# A nanobody against a thioredoxin-dependent peroxiredoxin

The target was a thioredoxin-dependent peroxiredoxin from Bacteroidota.

Target sequence: MNTLKKGDKAPDFKVNDQDGNSINSEDYKGKKWIVFFYPKASTPGCTAEACNLRDNYEELQKQGYELVGVSADSEKRQKNFKEKYKLPFPLLADENKEVINAFGVWGPKKFMGREFDGIHRTTFVIDETGTIVRVIDKVKTKDHAAQILD

Starting nanobody: EVQLVESGGGLVQPGGSLRLSCAASGFEFDDVNMGWFRQAPGQEREFVALILAYTGSTDYSDSARGRFTISRDNAKNTVYLQMNSLKPEDTGVYFCAAQDADVTGTSDKYIYWGQGTQVTVSS

Backbone model:
């Protein structure tokens, strides 16, 4: 698994959000932004993470950050997730794993000594030049905004 | 509190079939990887089958592959093990196991176990 690291350039991508709108990575050039990857929309862990970011959204915006969530869920599932929990940021429906693979967060996980592939819950903080300045790969779902703001 | 309750065990002749069920409560079942293990008298507990949260992907031990099928019904918070072509060496106590799918890497600290159900394959 070749996860992007601090100093790497954020990859180019063009993927639909929850409403079918094409989200182009070019739109974030000149902006600070946060991309967070989660395994599955509307599950308890992913809900805790997204709701924590929602609850701290004003502070993240004061620090100049745009937020984007990404999973391999369909547009419909992302839309239901966003609406149910009133999430104020776009959720990318990355069904083909274009963004997931470009950031290198699809890879081996373990359960009871057996390996399988999945999305590793990971957050990237990206500066105005498109450079990754932070990677958080040990996400505290109920305290994630604090991890970013630290 | 987490509870895992196995059922469906019993005495069966070689070549027979059994379907085990494990009813789970006390956690968000959709976020949980599920598995089956077994323990024969005087033996270590051994892996039989698993089914992952989210994807539903499965894996089996060499002895189970082709004979056993694990499945899950998230609406009923239940995991099943269909056991076909049973052999005397399949005899043992079968345990349901659960782990939160968000616990990744090398951690096995959050594995919950049921009490087990006896399977006996004998003439």
């Amino acid at each position: 698994m070749n996860t992007l690291k601090k100093g790497d350039k954020a990859p180019d991508f063009k993927v639909n959000d929850q409403d079918g709108n094409s989200i182009n990575s070019e739109d974030y050039k000149g902006k600070k932004w946060i991309v967070f990857f989660y395994p599955k929309a509307s599950t308890p862990g992913c809900t805790a993470e997204a709701c924590n970011l929602r609850d701290n959204y004003e502070e993240l915006q004061k620090q100049g950050y745009e937020l984007v969530g990404v999973s391999a869920d369909s547009e419909k599932r992302q839309k239901n997730f966003k609406e149910k929990y009133k999430l104020p940021f776009p959720l990318l429906a990355d069904e083909n794993k274009e963004v997931i693979n470009a950031f290198g967060v699809w890879g081996p996980k373990k359960f009871m000594g057996r390996e399988f592939d999945g999305i590793h819950r990971t957050t990237f903080v990206i500066d105005e030049t498109g450079t990754i300045v932070r990677v958080i790969d040990k996400v505290k779902t109920k305290d994630h905004a604090a991890q970013i703001l630290d | 509190e987490v509870q895992l309750v196995e059922s469906g065990g019993g005495l069966v002749q070689p070549g027979g079939s059994l379907r085990l069920s494990c009813a789970a409560s006390g956690f968000e079942f959709d976020d949980v990887n599920m598995g089956w293990f077994r323990q024969a008298p005087g033996q270590e507990r051994e892996f039989v089958a698993l089914i992952l949260a989210y994807t539903g992907s499965t894996d089996y031990s060499d002895s189970a592959r082709g004979r056993f099928t694990i499945s899950r019904d998230n609406a009923k918070n239940t995991v099943y093990l269909q056991m076909n072509s049973l052999k005397p060496e399949d005899t043992g106590v079968y345990f349901c196991a659960a782990q939160d799918a968000d616990v990744t890497g090398t951690s096995d600290k959050y594995i919950y176990w049921g009490q087990g159900t006896q399977v006996t394959v004998s003439s």

All structures and outcomes here were computed predictions, untested by experiment.

## CDR2 and CDR3 at target Phe116 and Arg121

The candidate bearing tryptophan in place of Leu52, isoleucine for Ala101, serine for Asp102 and alanine for Gly105 (numbered sequentially) was predicted to bind far less tightly than its parent, the starting nanobody. Leu52 had rested against target Phe116, and Asp102 had formed a salt bridge with target Arg121. No reliable complex emerged, so crowding and lost charge pairing were only possible explanations.

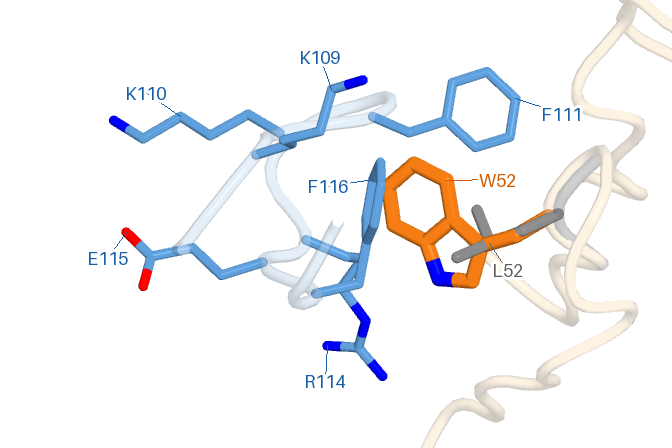
Tryptophan for Leu52, overlaid on the parent's pose near target Phe116, with the old side chain gray, the new orange and target residues blue. These views use one predicted model apiece and draw its polar contacts as dashes; the text goes by what most predictions agree on, which may be fewer bonds.

Glutamine in place of Tyr54, with phenylalanine for Gln99, greatly hindered predicted binding. Tyr54 had covered target Pro39, Lys40 and Thr43, while Gln99 had met target Phe111. The candidate could not be placed with confidence, perhaps because glutamine lacked tyrosine's broad, flat face.

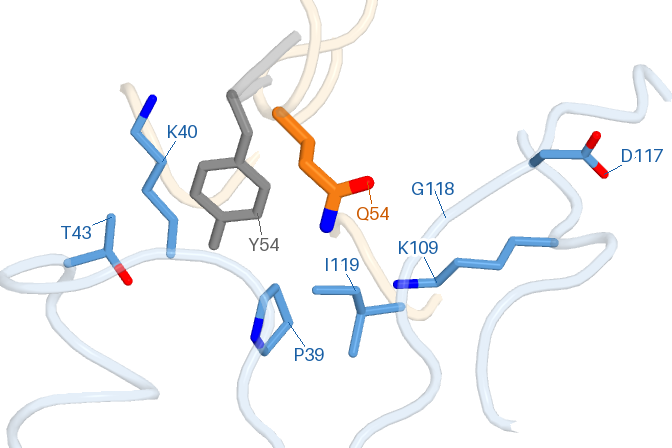
Glutamine for Tyr54, overlaid near target Pro39, Lys40 and Thr43.

With leucine in place of Asn33 and asparagine for Asp102, modelled binding dropped sharply. Asn33, in CDR1, had touched target Phe111, and a neutral amide at 102 could not supply the salt bridge. Either mutation might have explained the uncertain placement.

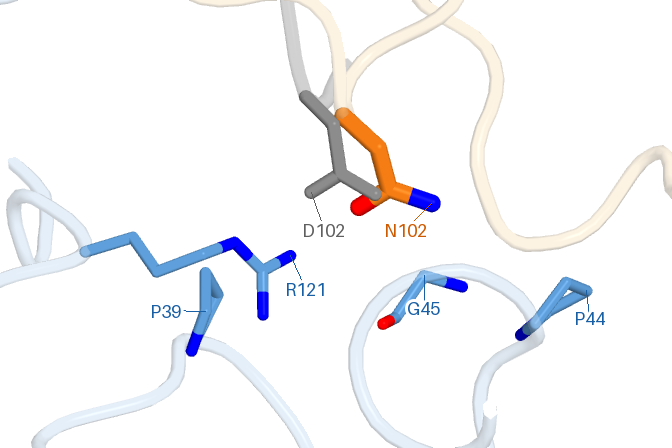
Asparagine for Asp102, overlaid near target Arg121.

The candidate with arginine in place of Gly35, tryptophan for Leu52, valine for Tyr54 and asparagine for Asp102 was expected to engage far less tightly. It had no dependable pose. Besides disturbing established contacts, it put a long, charged side chain where glycine had only grazed target Phe111.

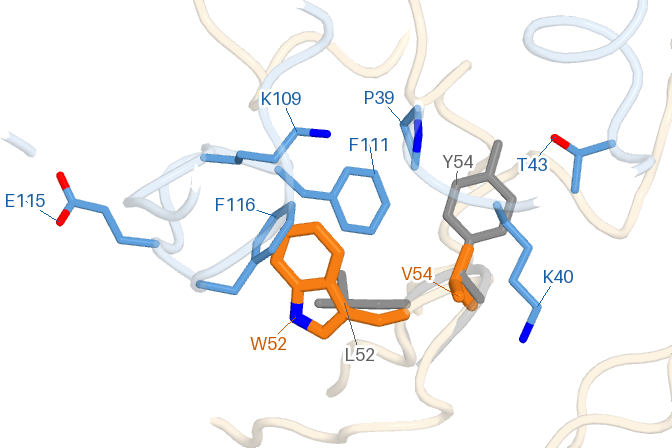
Valine for Tyr54 and tryptophan for Leu52, overlaid near target Pro39 and Phe116.

Isoleucine in place of Met34, with serine for Asp102, hindered computed binding. The geometry was unresolved, but Met34 had scarcely reached target Phe111, making the lost charge opposite target Arg121 the likelier cause.

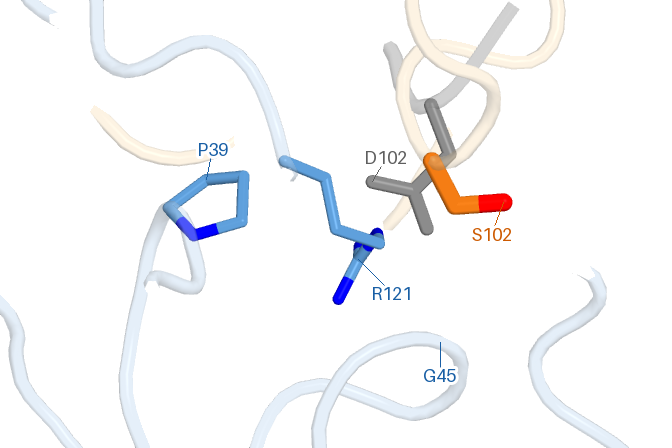
Serine for Asp102 near target Arg121.

## CDR1 at target Pro44

With glutamate in place of Asp30 and aspartate for Thr106, predicted binding rose, and this candidate became the parent. Neither old residue had held a steady contact. Glu30, longer by one methylene, reached target Pro44, while Asp106 stayed unengaged. Binder Leu50 and Asp59 also gained contact with target Phe116. The extra reach may have helped, though neither mutation was tested separately here.

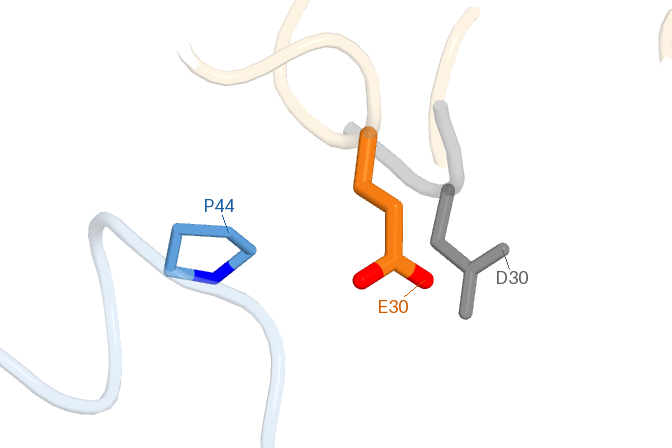
Glutamate for Asp30 beside target Pro44.

## The target strands from Lys109 to Phe116

The candidate bearing arginine in place of Gln99 was predicted to engage more tightly and became the parent. Arg99 kept the contact with target Phe111 and added a hydrogen bond to the backbone of target Lys110. That lysine also gained a backbone-to-backbone bond with binder Thr104 and a contact with binder Asp106. Arginine, a long hydrogen-bond donor, seemed to fasten CDR3 to the strand.

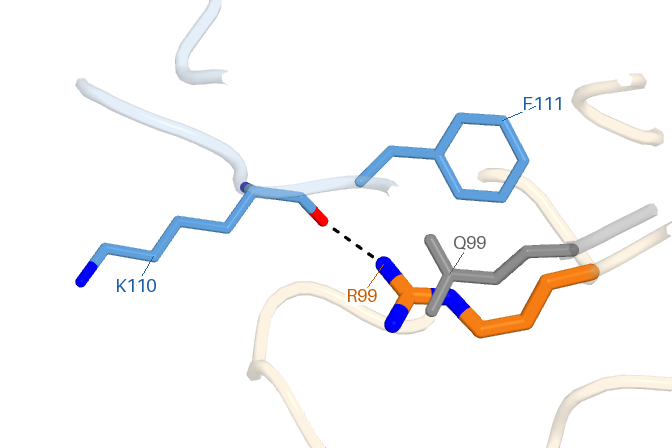
Arginine for Gln99 beside target Lys110 and Phe111.

Isoleucine in place of Met34, valine for Leu50, phenylalanine for Tyr54 and tyrosine for Asp59 severely hindered modelled binding. Leu50 had nestled among target Phe111, Met112, Arg114 and Phe116, and Asp59 had formed a salt bridge with that arginine. No convincing complex formed, plausibly because CDR2 lost hydrophobic reach, a hydroxyl and a charge together.

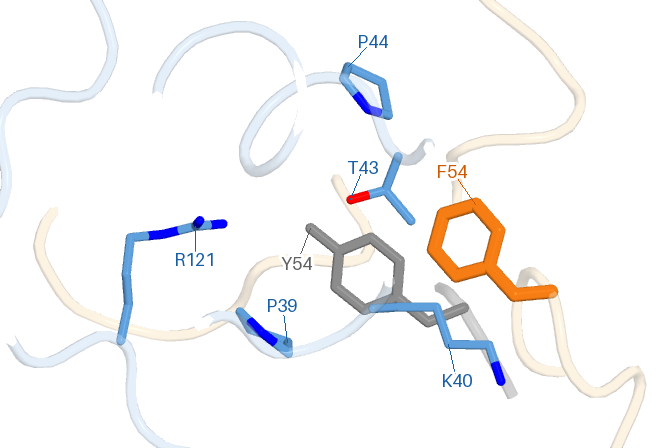
Phenylalanine for Tyr54 near target Pro39, Lys40 and Thr43.

With valine in place of Leu52, methionine for Arg99, leucine for Thr104 and tyrosine for Asp106, computed binding fell steeply. The nanobody sat differently: Val52 met target Pro44 instead of Phe116, Leu104 moved to target Lys40 and Thr43, Met99 only brushed target Phe111, and Tyr106 had no steady partner. Losing the hydrogen bonds to target Lys110 may have released CDR3.

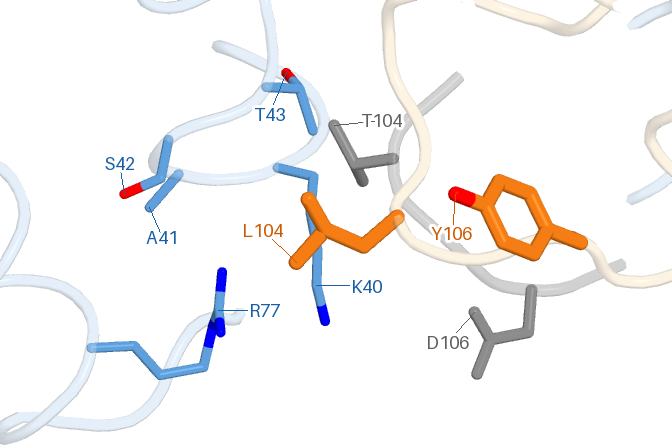
Leucine for Thr104 and tyrosine for Asp106, with the parent overlaid on the new pose near target Lys40 and Thr43.

The candidate with phenylalanine in place of Met34, glutamine for Arg99, and valine for both Thr104 and Ile111 was expected to bind less tightly. Binder positions 34 and 111 kept their contacts, but 99 and 104 lost their bonds to target Lys110. In the framework, Trp113 gained contact with target Met112 as Phe47 lost it, and Tyr60 lost its backbone bond to target Arg114. The missing hydrogen bonds probably contributed.

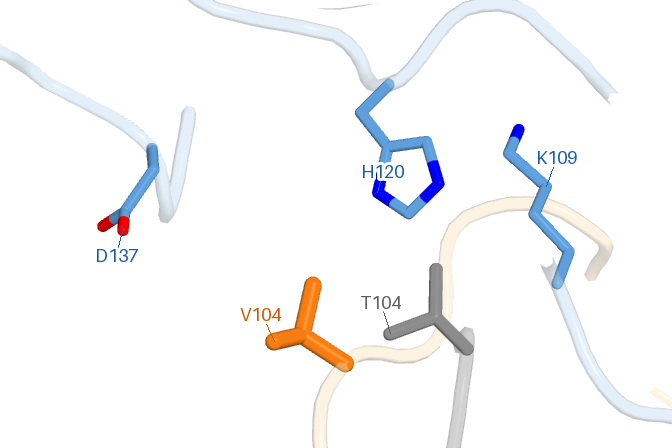
Valine for Thr104 near target Lys109, His120 and Asp137.

Valine in place of Thr104, alone, hindered predicted binding. Threonine had lain against target Lys109 and His120 and paired with the backbone of target Lys110, whereas valine merely skimmed target Asp137 and Lys138. Because the lost bond belonged to the backbone, the side chain presumably acted by shifting the loop in this parent.

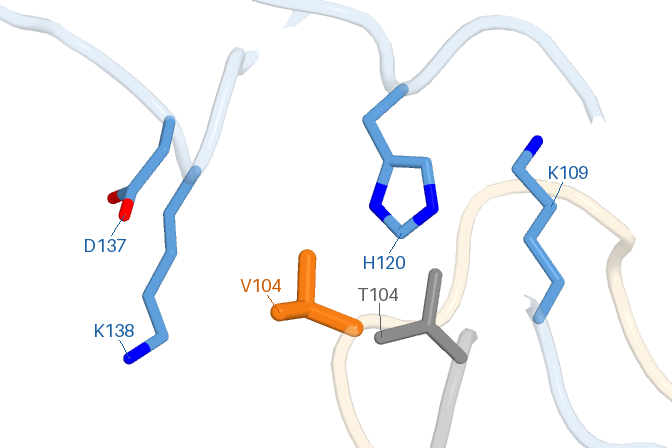
Valine for Thr104 near target His120, Asp137 and Lys138.

With valine in place of both Met34 and Thr104, arginine for Ser57 and phenylalanine for Ile111, modelled binding rose, and all four mutations passed into the new parent. Val34 remained peripheral. Arg57 reached target Phe116, where serine had had no stable partner, and binder Phe111 kept target Met112 while adding the target's own Phe111. Aromatic rings commonly welcome both arginine and other rings. This time Val104 kept the backbone bond to target Lys110 and touched target His120, while Asp106 gained a bond to the backbone of target Met112. Valine's effect apparently depended on its companions, and no single mutation could be credited.

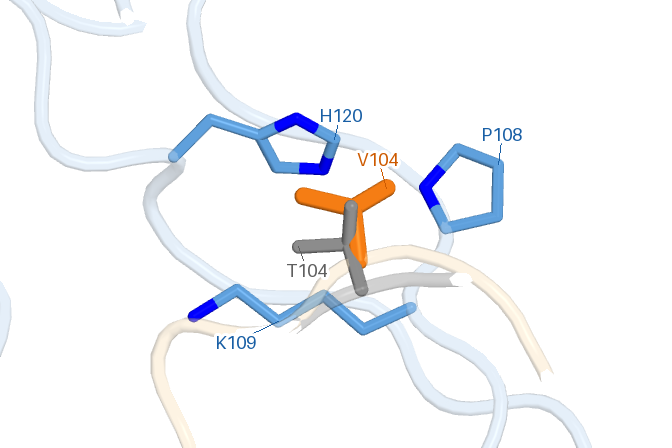
Valine for Thr104 near target Pro108, Lys109 and His120.

## Around target Phe111 and Met112

The candidate bearing tryptophan in place of Ala97 was predicted to engage far less tightly. This alanine, at the base of CDR3, had lightly touched target Phe111 and Met112. No trustworthy pose remained, suggesting too little room for an indole ring.

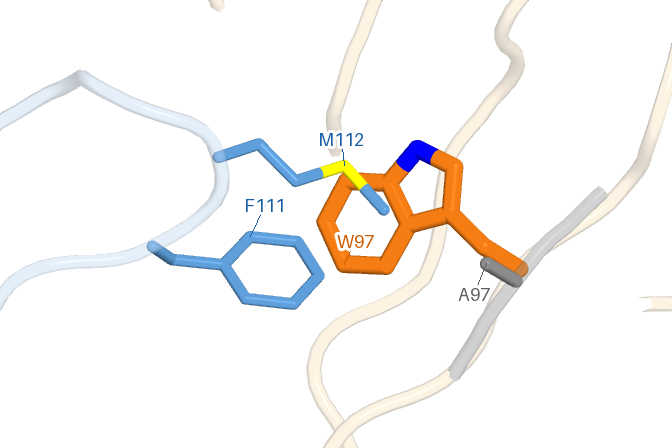
Tryptophan for Ala97, overlaid near target Phe111 and Met112.

Histidine in place of Glu30, with valine for Leu50, greatly hindered computed binding. Placement became uncertain. Histidine may have disturbed the contact with target Pro44, or the shorter valine may have underfilled the patch around target Phe111 and Met112.

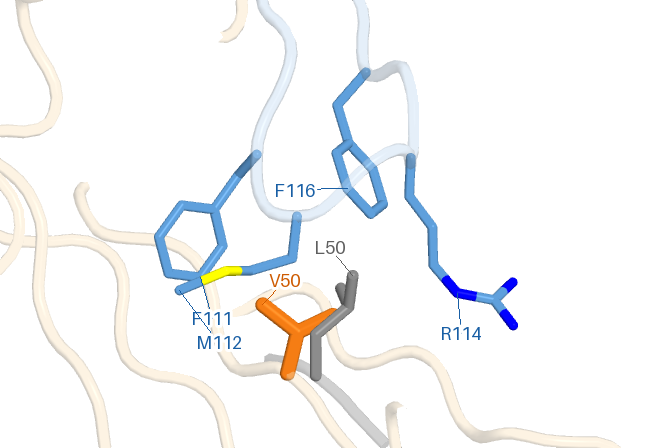
Valine for Leu50 near target Phe111, Met112, Arg114 and Phe116.

With aspartate in place of Asn33, predicted binding dropped sharply. Asparagine had lain against target Phe111, and the candidate found no settled position. Aspartate is almost the same size, so the likely cost was burying a negative charge beside a nonpolar ring.

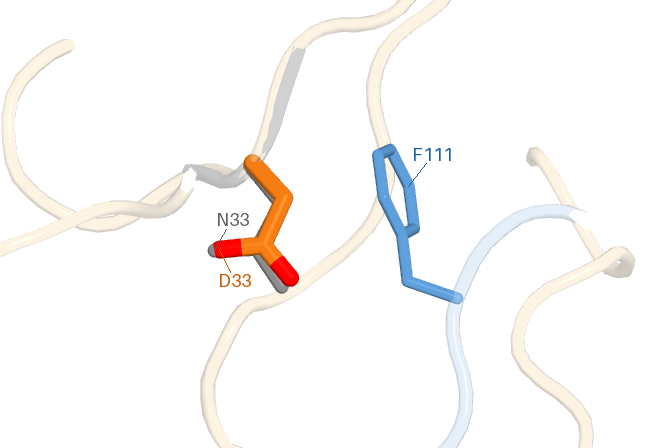
Aspartate for Asn33, overlaid near target Phe111.

The candidate with aspartate in place of both Glu28 and Asn33, methionine for Val34 and leucine for Val103 was expected to bind far less tightly. Glu28 had met target Pro44, while both valines had made only glancing contacts along the strand. The complex was unresolved, and Asp33, already damaging alone, could have sufficed to explain it.

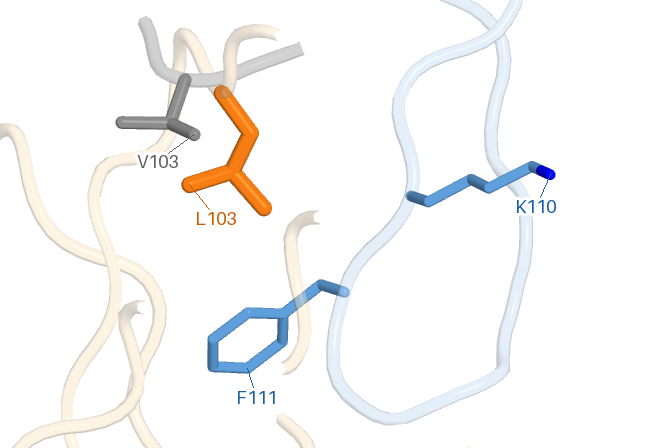
Leucine for Val103, overlaid near target Lys110 and Phe111.

Threonine in place of Asp106 severely hindered modelled binding. Initially unengaged, Asp106 had come to lean on target Lys110 and bond to the backbone of target Met112 and Gly113. Restoring the starting residue left no reliable pose, suggesting that the remodelled loop depended on a carboxylate accepting hydrogen bonds from backbone amides.

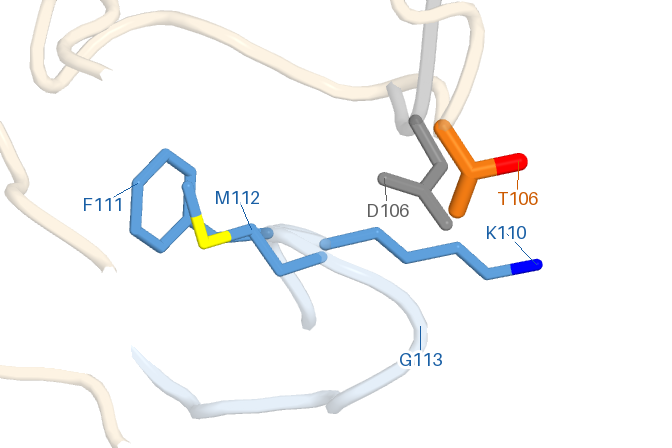
Threonine for Asp106, overlaid near target Lys110, Met112 and Gly113.

With leucine in place of Asn33, tryptophan for both Gly35 and Ala101, and valine for Ala97, computed binding fell steeply. Asn33 had contacted target Phe111, Gly35 and Ala97 had bordered target Phe111 and Met112, and the backbone of Ala101 had bonded to target Lys109. Crowding seemed likely, but there was no credible complex to confirm it.

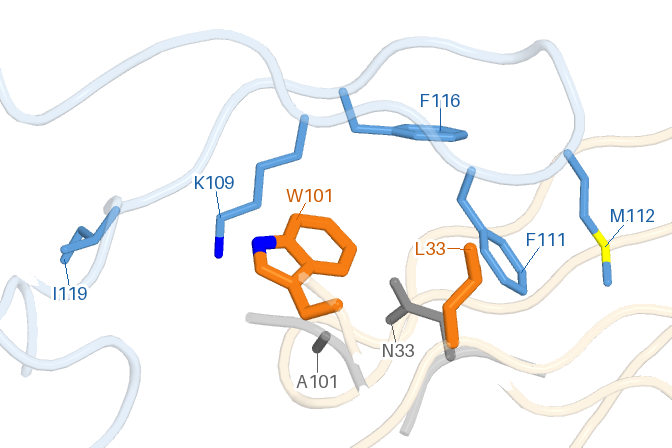
Tryptophan for Ala101 and leucine for Asn33, overlaid near target Lys109 and Phe111.

## The whole interface

The best design carried Glu30, Val34, Arg57, Arg99, Val104, Asp106 and Phe111, and was predicted to bind far better than the starting nanobody.

Its sequence: EVQLVESGGGLVQPGGSLRLSCAASGFEFEDVNVGWFRQAPGQEREFVALILAYTGRTDYSDSARGRFTISRDNAKNTVYLQMNSLKPEDTGVYFCAARDADVVGDSDKYFYWGQGTQVTVSS

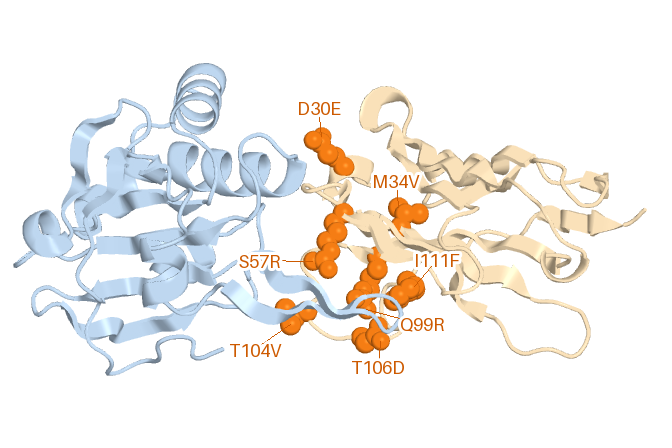
The final complex, with the target pale blue, the binder pale orange and the mutated side chains as orange spheres.

The predictions favored a snug, largely hydrophobic cradle for target Phe111, Met112 and Phe116, built from binder Phe37, Phe47, Leu50, Leu52 and Phe111, with Arg57 alongside. They also favored CDR3 hydrogen bonds along target Lys109 to Gly113. Single mutations gave the clearest support to a long donor at binder position 99, a carboxylate at 106 and a neutral amide at 33. At 104, preserving the backbone bond seemed to matter more than choosing threonine or valine.

Less directly, the predictions favored acidic binder residues at 59 and 102 opposite target Arg114 and Arg121, tyrosine at 54 over target Pro39, and binder Glu28, Glu30 and Asp31 around target Pro44. They argued against negative charge at binder position 33 and great bulk at 97 and, from combined mutations only, against enlarging Gly35, shortening Leu50 or removing either salt bridge.